# Designing a minibinder against ribokinase

The target is ribokinase from Bacteroidota.

Target sequence: MQNVSKSKIVVVGSSNTDMVIKASRLPVPGETVIGGEFMMNPGGKGANQAVAVARMGGQVTFITKTGNDLFGRQSMELYNSENINTDYVFSDEDHPSGVALISVDVYGENCILVAPGANAALTTADIEKARKEIEEAEILLMQLEIPMETVEYAAKIAAEKGVKVALNPAPAQTLSNELLKCLYIITPNKNEAEILSGIKVRDWDSAQKSADRISEKGVDIVVVTLGGLGALIKEGSSYYRVEAEKVEAMDTTAAGDTFCGTLCVGLSEGMSIEEAVRMACKASAITVTRMGAQASLPYRHELT

Starting binder sequence: SDDDFYDPKNMNEEDIKELKEKLKIIFEKLKTGFPAGAVDIVEKYMDKLDLDNLDQLELYVTIVRGLRSAAKVVEKMNQ

Folding the sequences together gives this model.
């Protein structure tokens, strides 16, 4: 049978199960904790961004690797329910599905420990199996929760075919010049921009200086996200300042993932970078008013 | 390795019985790796799982495996 859809957006990245421990406060020895819950939620930046794309109406293929286990099967069911193309969701025989152990206090502060599991086993050979899907896409979206060699390989084959490579450079780390030269767009937050540029980002002006330094390394478009302020865009010699909507944030966990997924949908629809970033900011403003990660991701119709 | 985990849906009754005993031992060891307050919360959840139900046993196995994966990362950080 013919593949029903050729995806405009390919996401390569992580699939996790978040194992969340909520408590009113951390007890000391001998103290009884009143209240608290242990729960499991879908997670991983790759998965969150693939779901964000799908919910925004994008046609998306997700390339990832899970364990051959219950968490992996539950993730597969979830992705299929979101109409994500899962032909390239691989299963690893040796490693469990990736997990994030998350502790959350009463103020919403959290401590996150990621055990990559099968995500660390996503290889260049796996990417090669999906080569044609990547080469025929309009946008390749990636993050930094899989092996760097795999990120670099996928970026290279995409860039060689003129596919727009979008990188959410999270978590913060230095990147090779070879990878940066493959990028159509990079979306660092303040801390990530500091790591990439050597410039501490505090405001619009320092965001602009940071974007200049990153752009010099070969990236066509730099979008520095500034939380409650909004986002600074550098496109060529032009700069745009997109202010965030003022909302009362409840949970900012998936704001970046919503932003990146929505941005890519806007770009795939032919929006200017400024229009796409405005839509991404609007979607993120909705996400932060909701509890949870993937559960907080808006659908396209909620933007109107 | 000594941490091999089985798929309980593909095991006979004798092997399932042995798995249940092994899992309890493994979980008790994992509890020492948690912050004090987190132990009670996780244990309360795990105690609600019916290990005579194969779906819930599989969930128990999967949680224990995930917790152990996380514990290995913590051990590496503390070296």

The structures and binding effects described here come from prediction and are at best plausible estimates, since none has been measured.

## The faces of binder helices 2 and 3

Round 1. A70, in the binder's helix 3, rests against the target's L101. What does the mutation A70R do?

Result: Computed binding drops sharply relative to the starting design, which remains the parent. The variant cannot be placed on the target with confidence. Arginine is long and charged, and probably fits poorly against this hydrophobic surface.

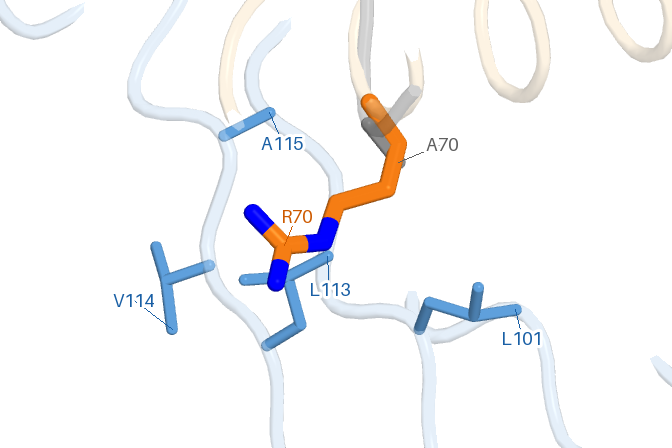
A70R overlaid on the parent's pose near target L101, L113, V114 and A115, with the old side chain gray, the new one orange and target residues blue. Here and below, any dashes link polar atoms that lie close in one sampled model; a bond that most other predictions lack is treated as absent in the text.

Round 2. Binder E58, also in helix 3, lies against target L70 and forms a salt bridge with target R73. How does E58N fare?

Result: The predicted effect is strongly negative, and the parent stays. No reliable binding position emerges. Asparagine is shorter and neutral, so losing the charge pairing is a likely cause.

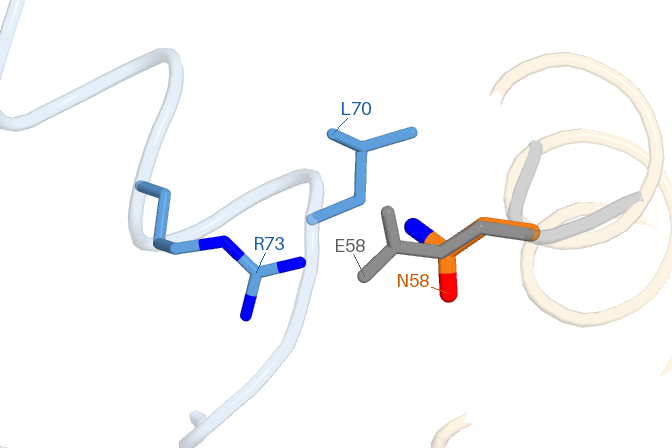
E58N overlaid on the parent's pose, with target L70 and R73.

Round 3. What if binder A70, beside target L101, becomes valine through A70V?

Result: Predicted affinity is higher, and this variant becomes the parent. V70 keeps the contact with L101 and also reaches target L113. Its small, branched hydrophobic side chain seems to fill space that alanine leaves empty.

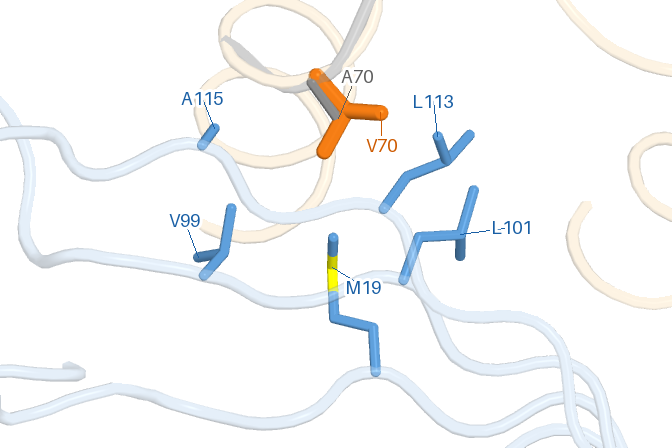
A70V with target M19, V99, L101, L113 and A115.

Round 4. In helix 2, binder I41 lies across target I21, G36, E37 and F38. What follows from I41N?

Result: The variant is far inferior by the score and is dropped. Its placement on the target is uncertain. Asparagine is close to isoleucine in size, but its polar amide probably makes a poor cover for I21 and F38.

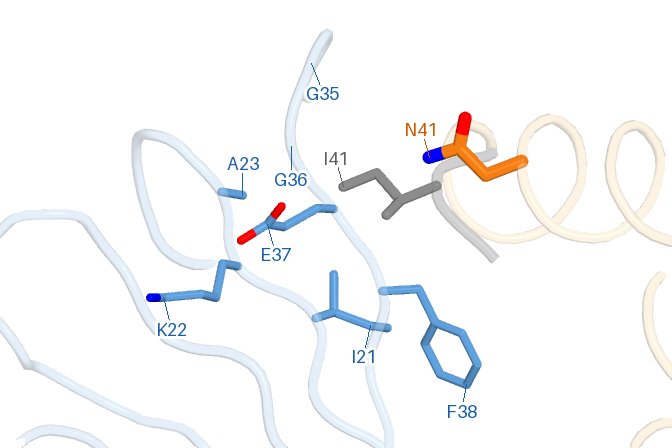
I41N overlaid on the parent's pose, with target I21, A23, G36, E37 and F38.

Round 5. Binder R65, in helix 3, forms a salt bridge with target D69 and leans on target P96. How does R65L compare?

Result: Computed binding goes down, so R65 is retained. L65 makes no lasting contact with the target. Leucine has neither the charge nor the reach of arginine, and either loss could matter beside these target loops.

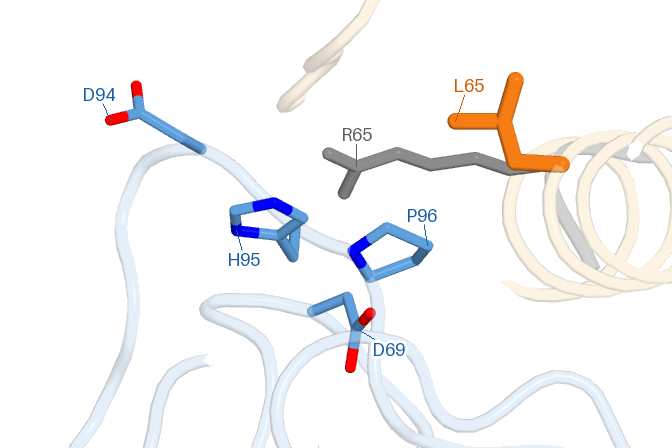
R65L with target D69, D94, H95 and P96.

Round 6. Binder K44, in helix 2, has no consistent contact with the target. What does reversing its charge with K44E do?

Result: Predicted affinity is essentially unchanged, and the parent stands. E44 also stays clear of the target, which likely explains why either charge is tolerated.

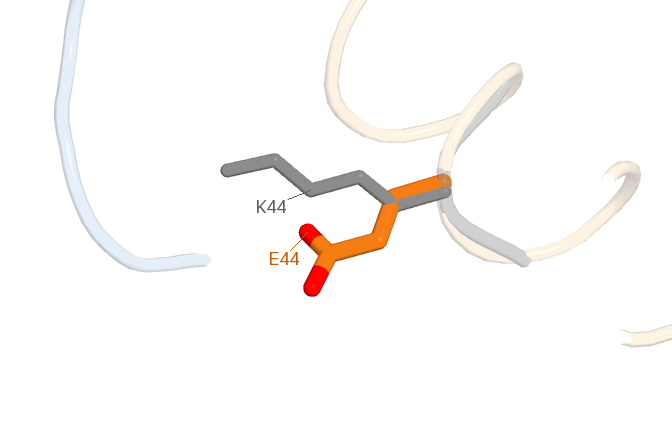
K44E, with no target residue near enough to be drawn.

## The binder's loop and the target's strands

Round 7. P35, in the binder's loop before helix 2, only grazes target P27. What is the effect of P35I?

Result: Computed binding goes up, and the new parent carries both A70V and P35I. I35 settles against target L26 and C111, while neighboring binder F34 gains contacts with target S103, C111 and L113. Elsewhere, binder I41 loses target F38 and binder L59 loses target M40. Isoleucine offers more hydrophobic surface, and removing proline's backbone constraint may also help F34 seat itself.

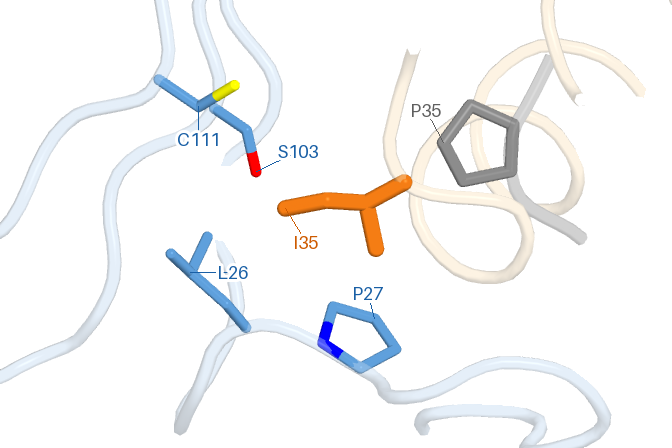
P35I with target L26, P27, S103 and C111.

Round 8. Binder V42, in helix 2, touches target I21 and F38. What comes of lengthening it with V42I?

Result: The two designs are about level by the score, so V42 stays. I42 keeps those contacts and adds target L101, but binder I35 loses target L26. The gain and the loss may cancel.

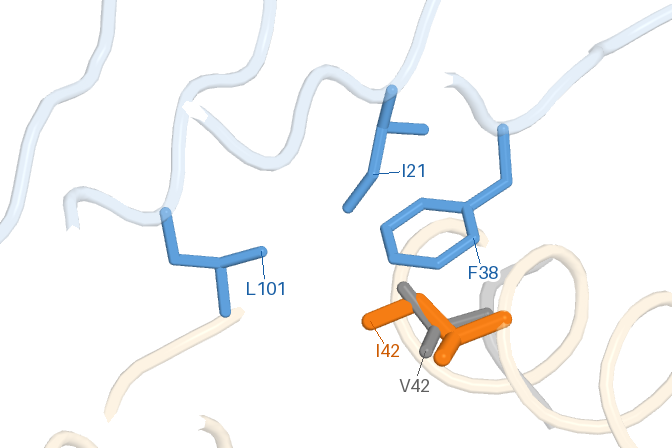
V42I with target I21, F38 and L101.

Round 9. Binder V73, in helix 3, sits against target A115. How does V73A perform?

Result: Predicted affinity is lower, and the mutation is discarded. A73 loses A115 and merely brushes target V114. Alanine appears too short to maintain the packing that valine provides.

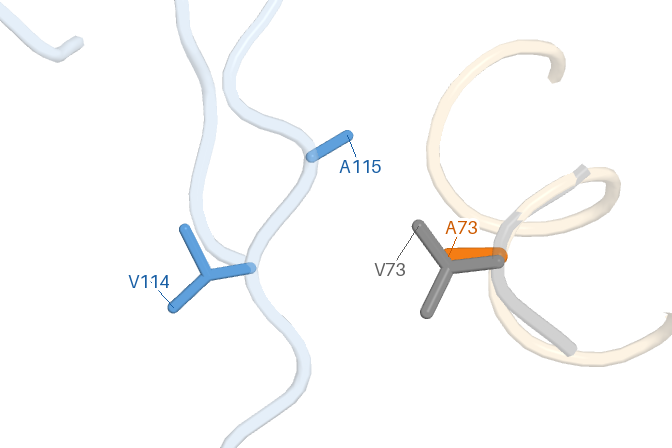
V73A with target V114 and A115.

Round 10. G33, in the binder's loop, makes only glancing contact with target L113. What happens with G33I?

Result: The predicted effect is negative, leaving the parent in place. I33 finds no stable partner on the target, binder F34 loses target S103, and binder M77 loses L113. Glycine may permit a loop shape that a branched residue cannot easily adopt.

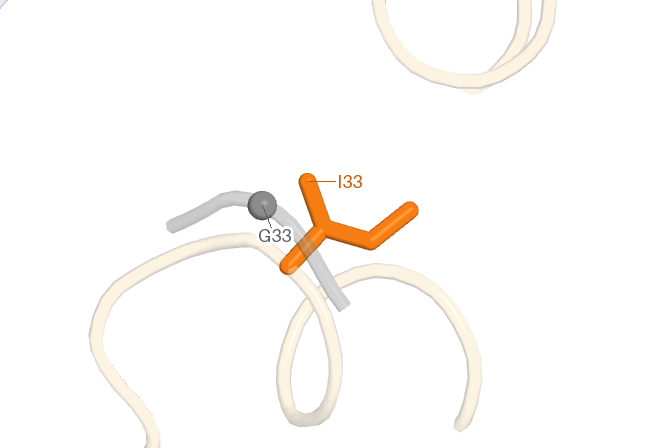
G33I, with no target residue near enough to be drawn.

## The helices along the target's helix and sheet

Round 11. Binder E58 touches target L70 and pairs with target R73. What does the aromatic mutation E58Y do?

Result: Computed binding falls steeply, and E58 is kept. Y58 lies against target D69 in place of the old partners, and binder F34 loses target L101, S103 and C111. As with asparagine, the missing salt bridge is a likely cause, and here the whole binder may shift.

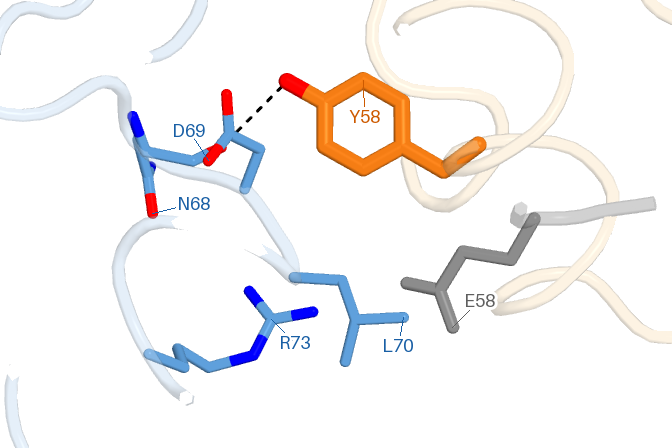
E58Y with target N68, D69, L70 and R73.

Round 12. Binder G66, in helix 3, lightly touches target M19 and V99. How does G66L turn out?

Result: Predicted affinity is much lower, so the parent is unchanged. L66 contacts target T17, M19, F71, P96 and V99. Binder I41, L59 and V70 gain target F38, F71 and V99 respectively, while binder I63 loses F38 and M77 loses target L113. The added contacts do not explain the drop. Leucine may wedge the helix out of a close fit that glycine allows.

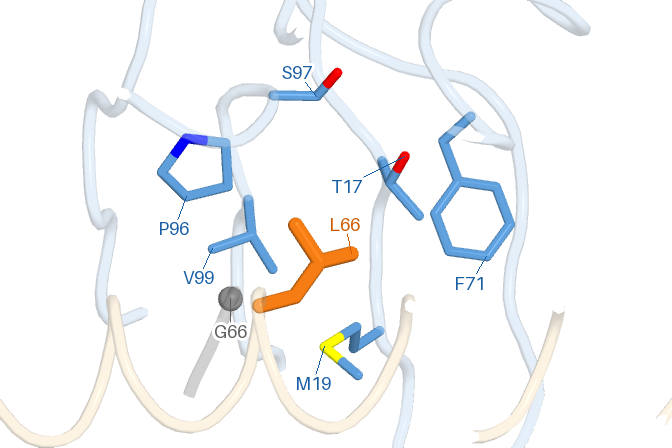
G66L with target T17, M19, F71, P96, S97 and V99.

Round 13. Next along helix 3, binder L67 meets target M19 and L101. What about L67W?

Result: By the score, this variant is greatly inferior, and it is set aside. W67 keeps both partners and adds target F38. Binder F34, however, loses target L101 and S103, and binder I35 trades target L26 for L101. The bulky ring probably displaces the loop.

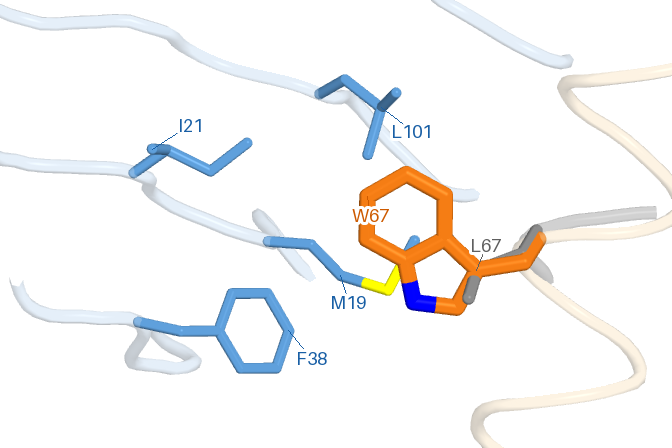
L67W with target M19, I21, F38 and L101.

Round 14. What happens when binder E58, next to target L70 and R73, takes the opposite charge in E58R?

Result: The predicted effect is heavily negative, and the parent stays. The variant has no dependable modelled position, and arginine would be expected to repel R73. Asparagine, tyrosine and arginine all remove the negative charge, which suggests that this site depends on it.

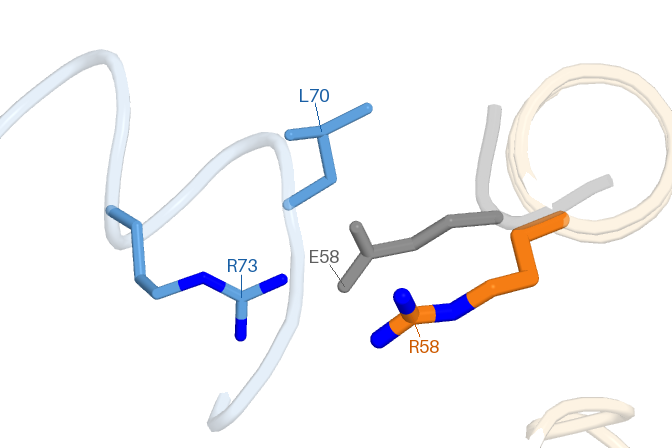
E58R overlaid on the parent's pose, with target L70 and R73.

Round 15. Binder Y45, in helix 2, rests on target F38. How does Y45R compare?

Result: Computed binding decreases, so tyrosine remains. R45 still touches F38, but binder I35 loses target L26. An aromatic ring probably suits the phenylalanine better than a flexible, charged chain does.

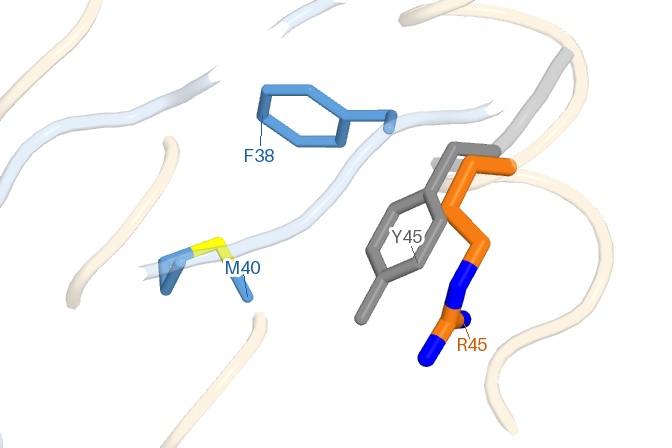
Y45R with target F38 and M40.

Round 16. Binder S69, in helix 3, just skims target P96 and A115. What does S69T change?

Result: Predicted affinity holds about steady, and the mutation is not adopted. T69 makes firmer contact with P96, but its extra methyl group apparently contributes little.

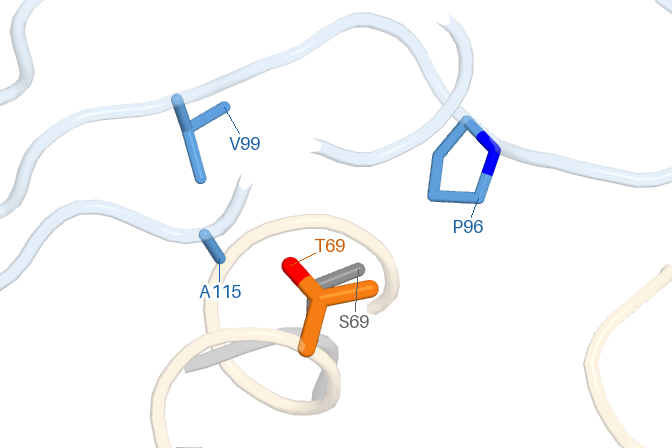
S69T with target P96, V99 and A115.

Round 17. Binder V70 lies against target L101 and L113. What is the effect of V70W?

Result: Computed binding goes down by a wide margin, and V70 is kept. The complex cannot be modelled with confidence. Taken with alanine, valine and arginine, this suggests a shallow hydrophobic site with room for only a modest side chain.

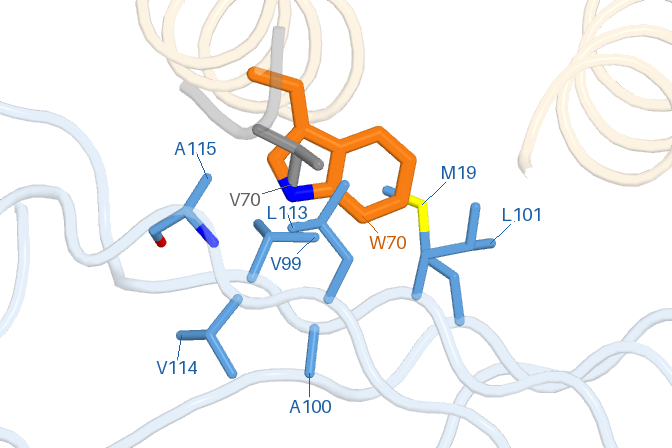
V70W overlaid on the parent's pose, with target M19, V99, L101, L113 and A115.

## What this target wants from a binder

The best design overall is the parent from round 7, carrying A70V and P35I. It is far superior to the starting design by the score, and its interface is predicted with confidence.

Final binder sequence: SDDDFYDPKNMNEEDIKELKEKLKIIFEKLKTGFIAGAVDIVEKYMDKLDLDNLDQLELYVTIVRGLRSVAKVVEKMNQ

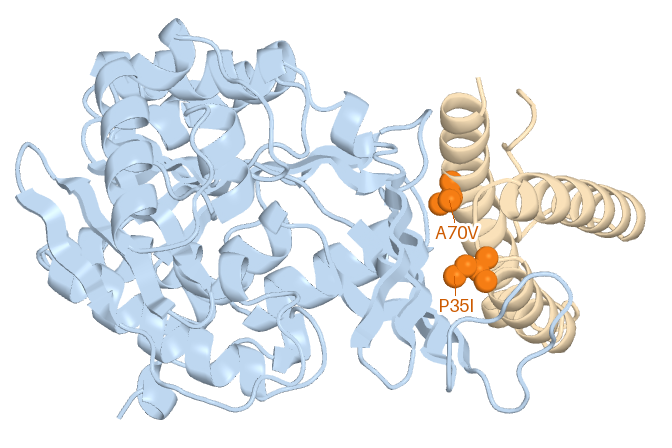
The final complex, with the target pale blue, the binder pale orange and the side chains that differ from the start as orange spheres.

The predictions favor closely fitted hydrophobic side chains over the target's strands. In binder helix 3, that means valine at 70 against target L101 and L113, leucine at 67 against M19 and L101, and valine at 73 against A115. In helix 2, they favor isoleucine at 41 by target I21, valine or isoleucine at 42, and an aromatic residue at 45 on target F38.

In the binder's loop, isoleucine at 35 is favored for reaching target L26 and C111. Beside it, binder F34 spreads over target I21, L101, I102, S103, C111 and L113, although F34 itself is never mutated.

Toward the target's helix, the predictions favor glutamate at binder position 58, paired with target R73. They also prefer arginine to leucine at 65, though in the final model R65 touches target P96 without its earlier salt bridge. Binder positions 44 and 69 tolerate the changes tried.

The predictions argue against replacing binder G33 or G66 with large hydrophobic residues, and against tryptophan at 67 or 70. They also disfavor polar or charged residues at 41, 45 and 70, shrinking V73, and removing the negative charge at 58. A new contact is best judged together with what it displaces elsewhere in the interface.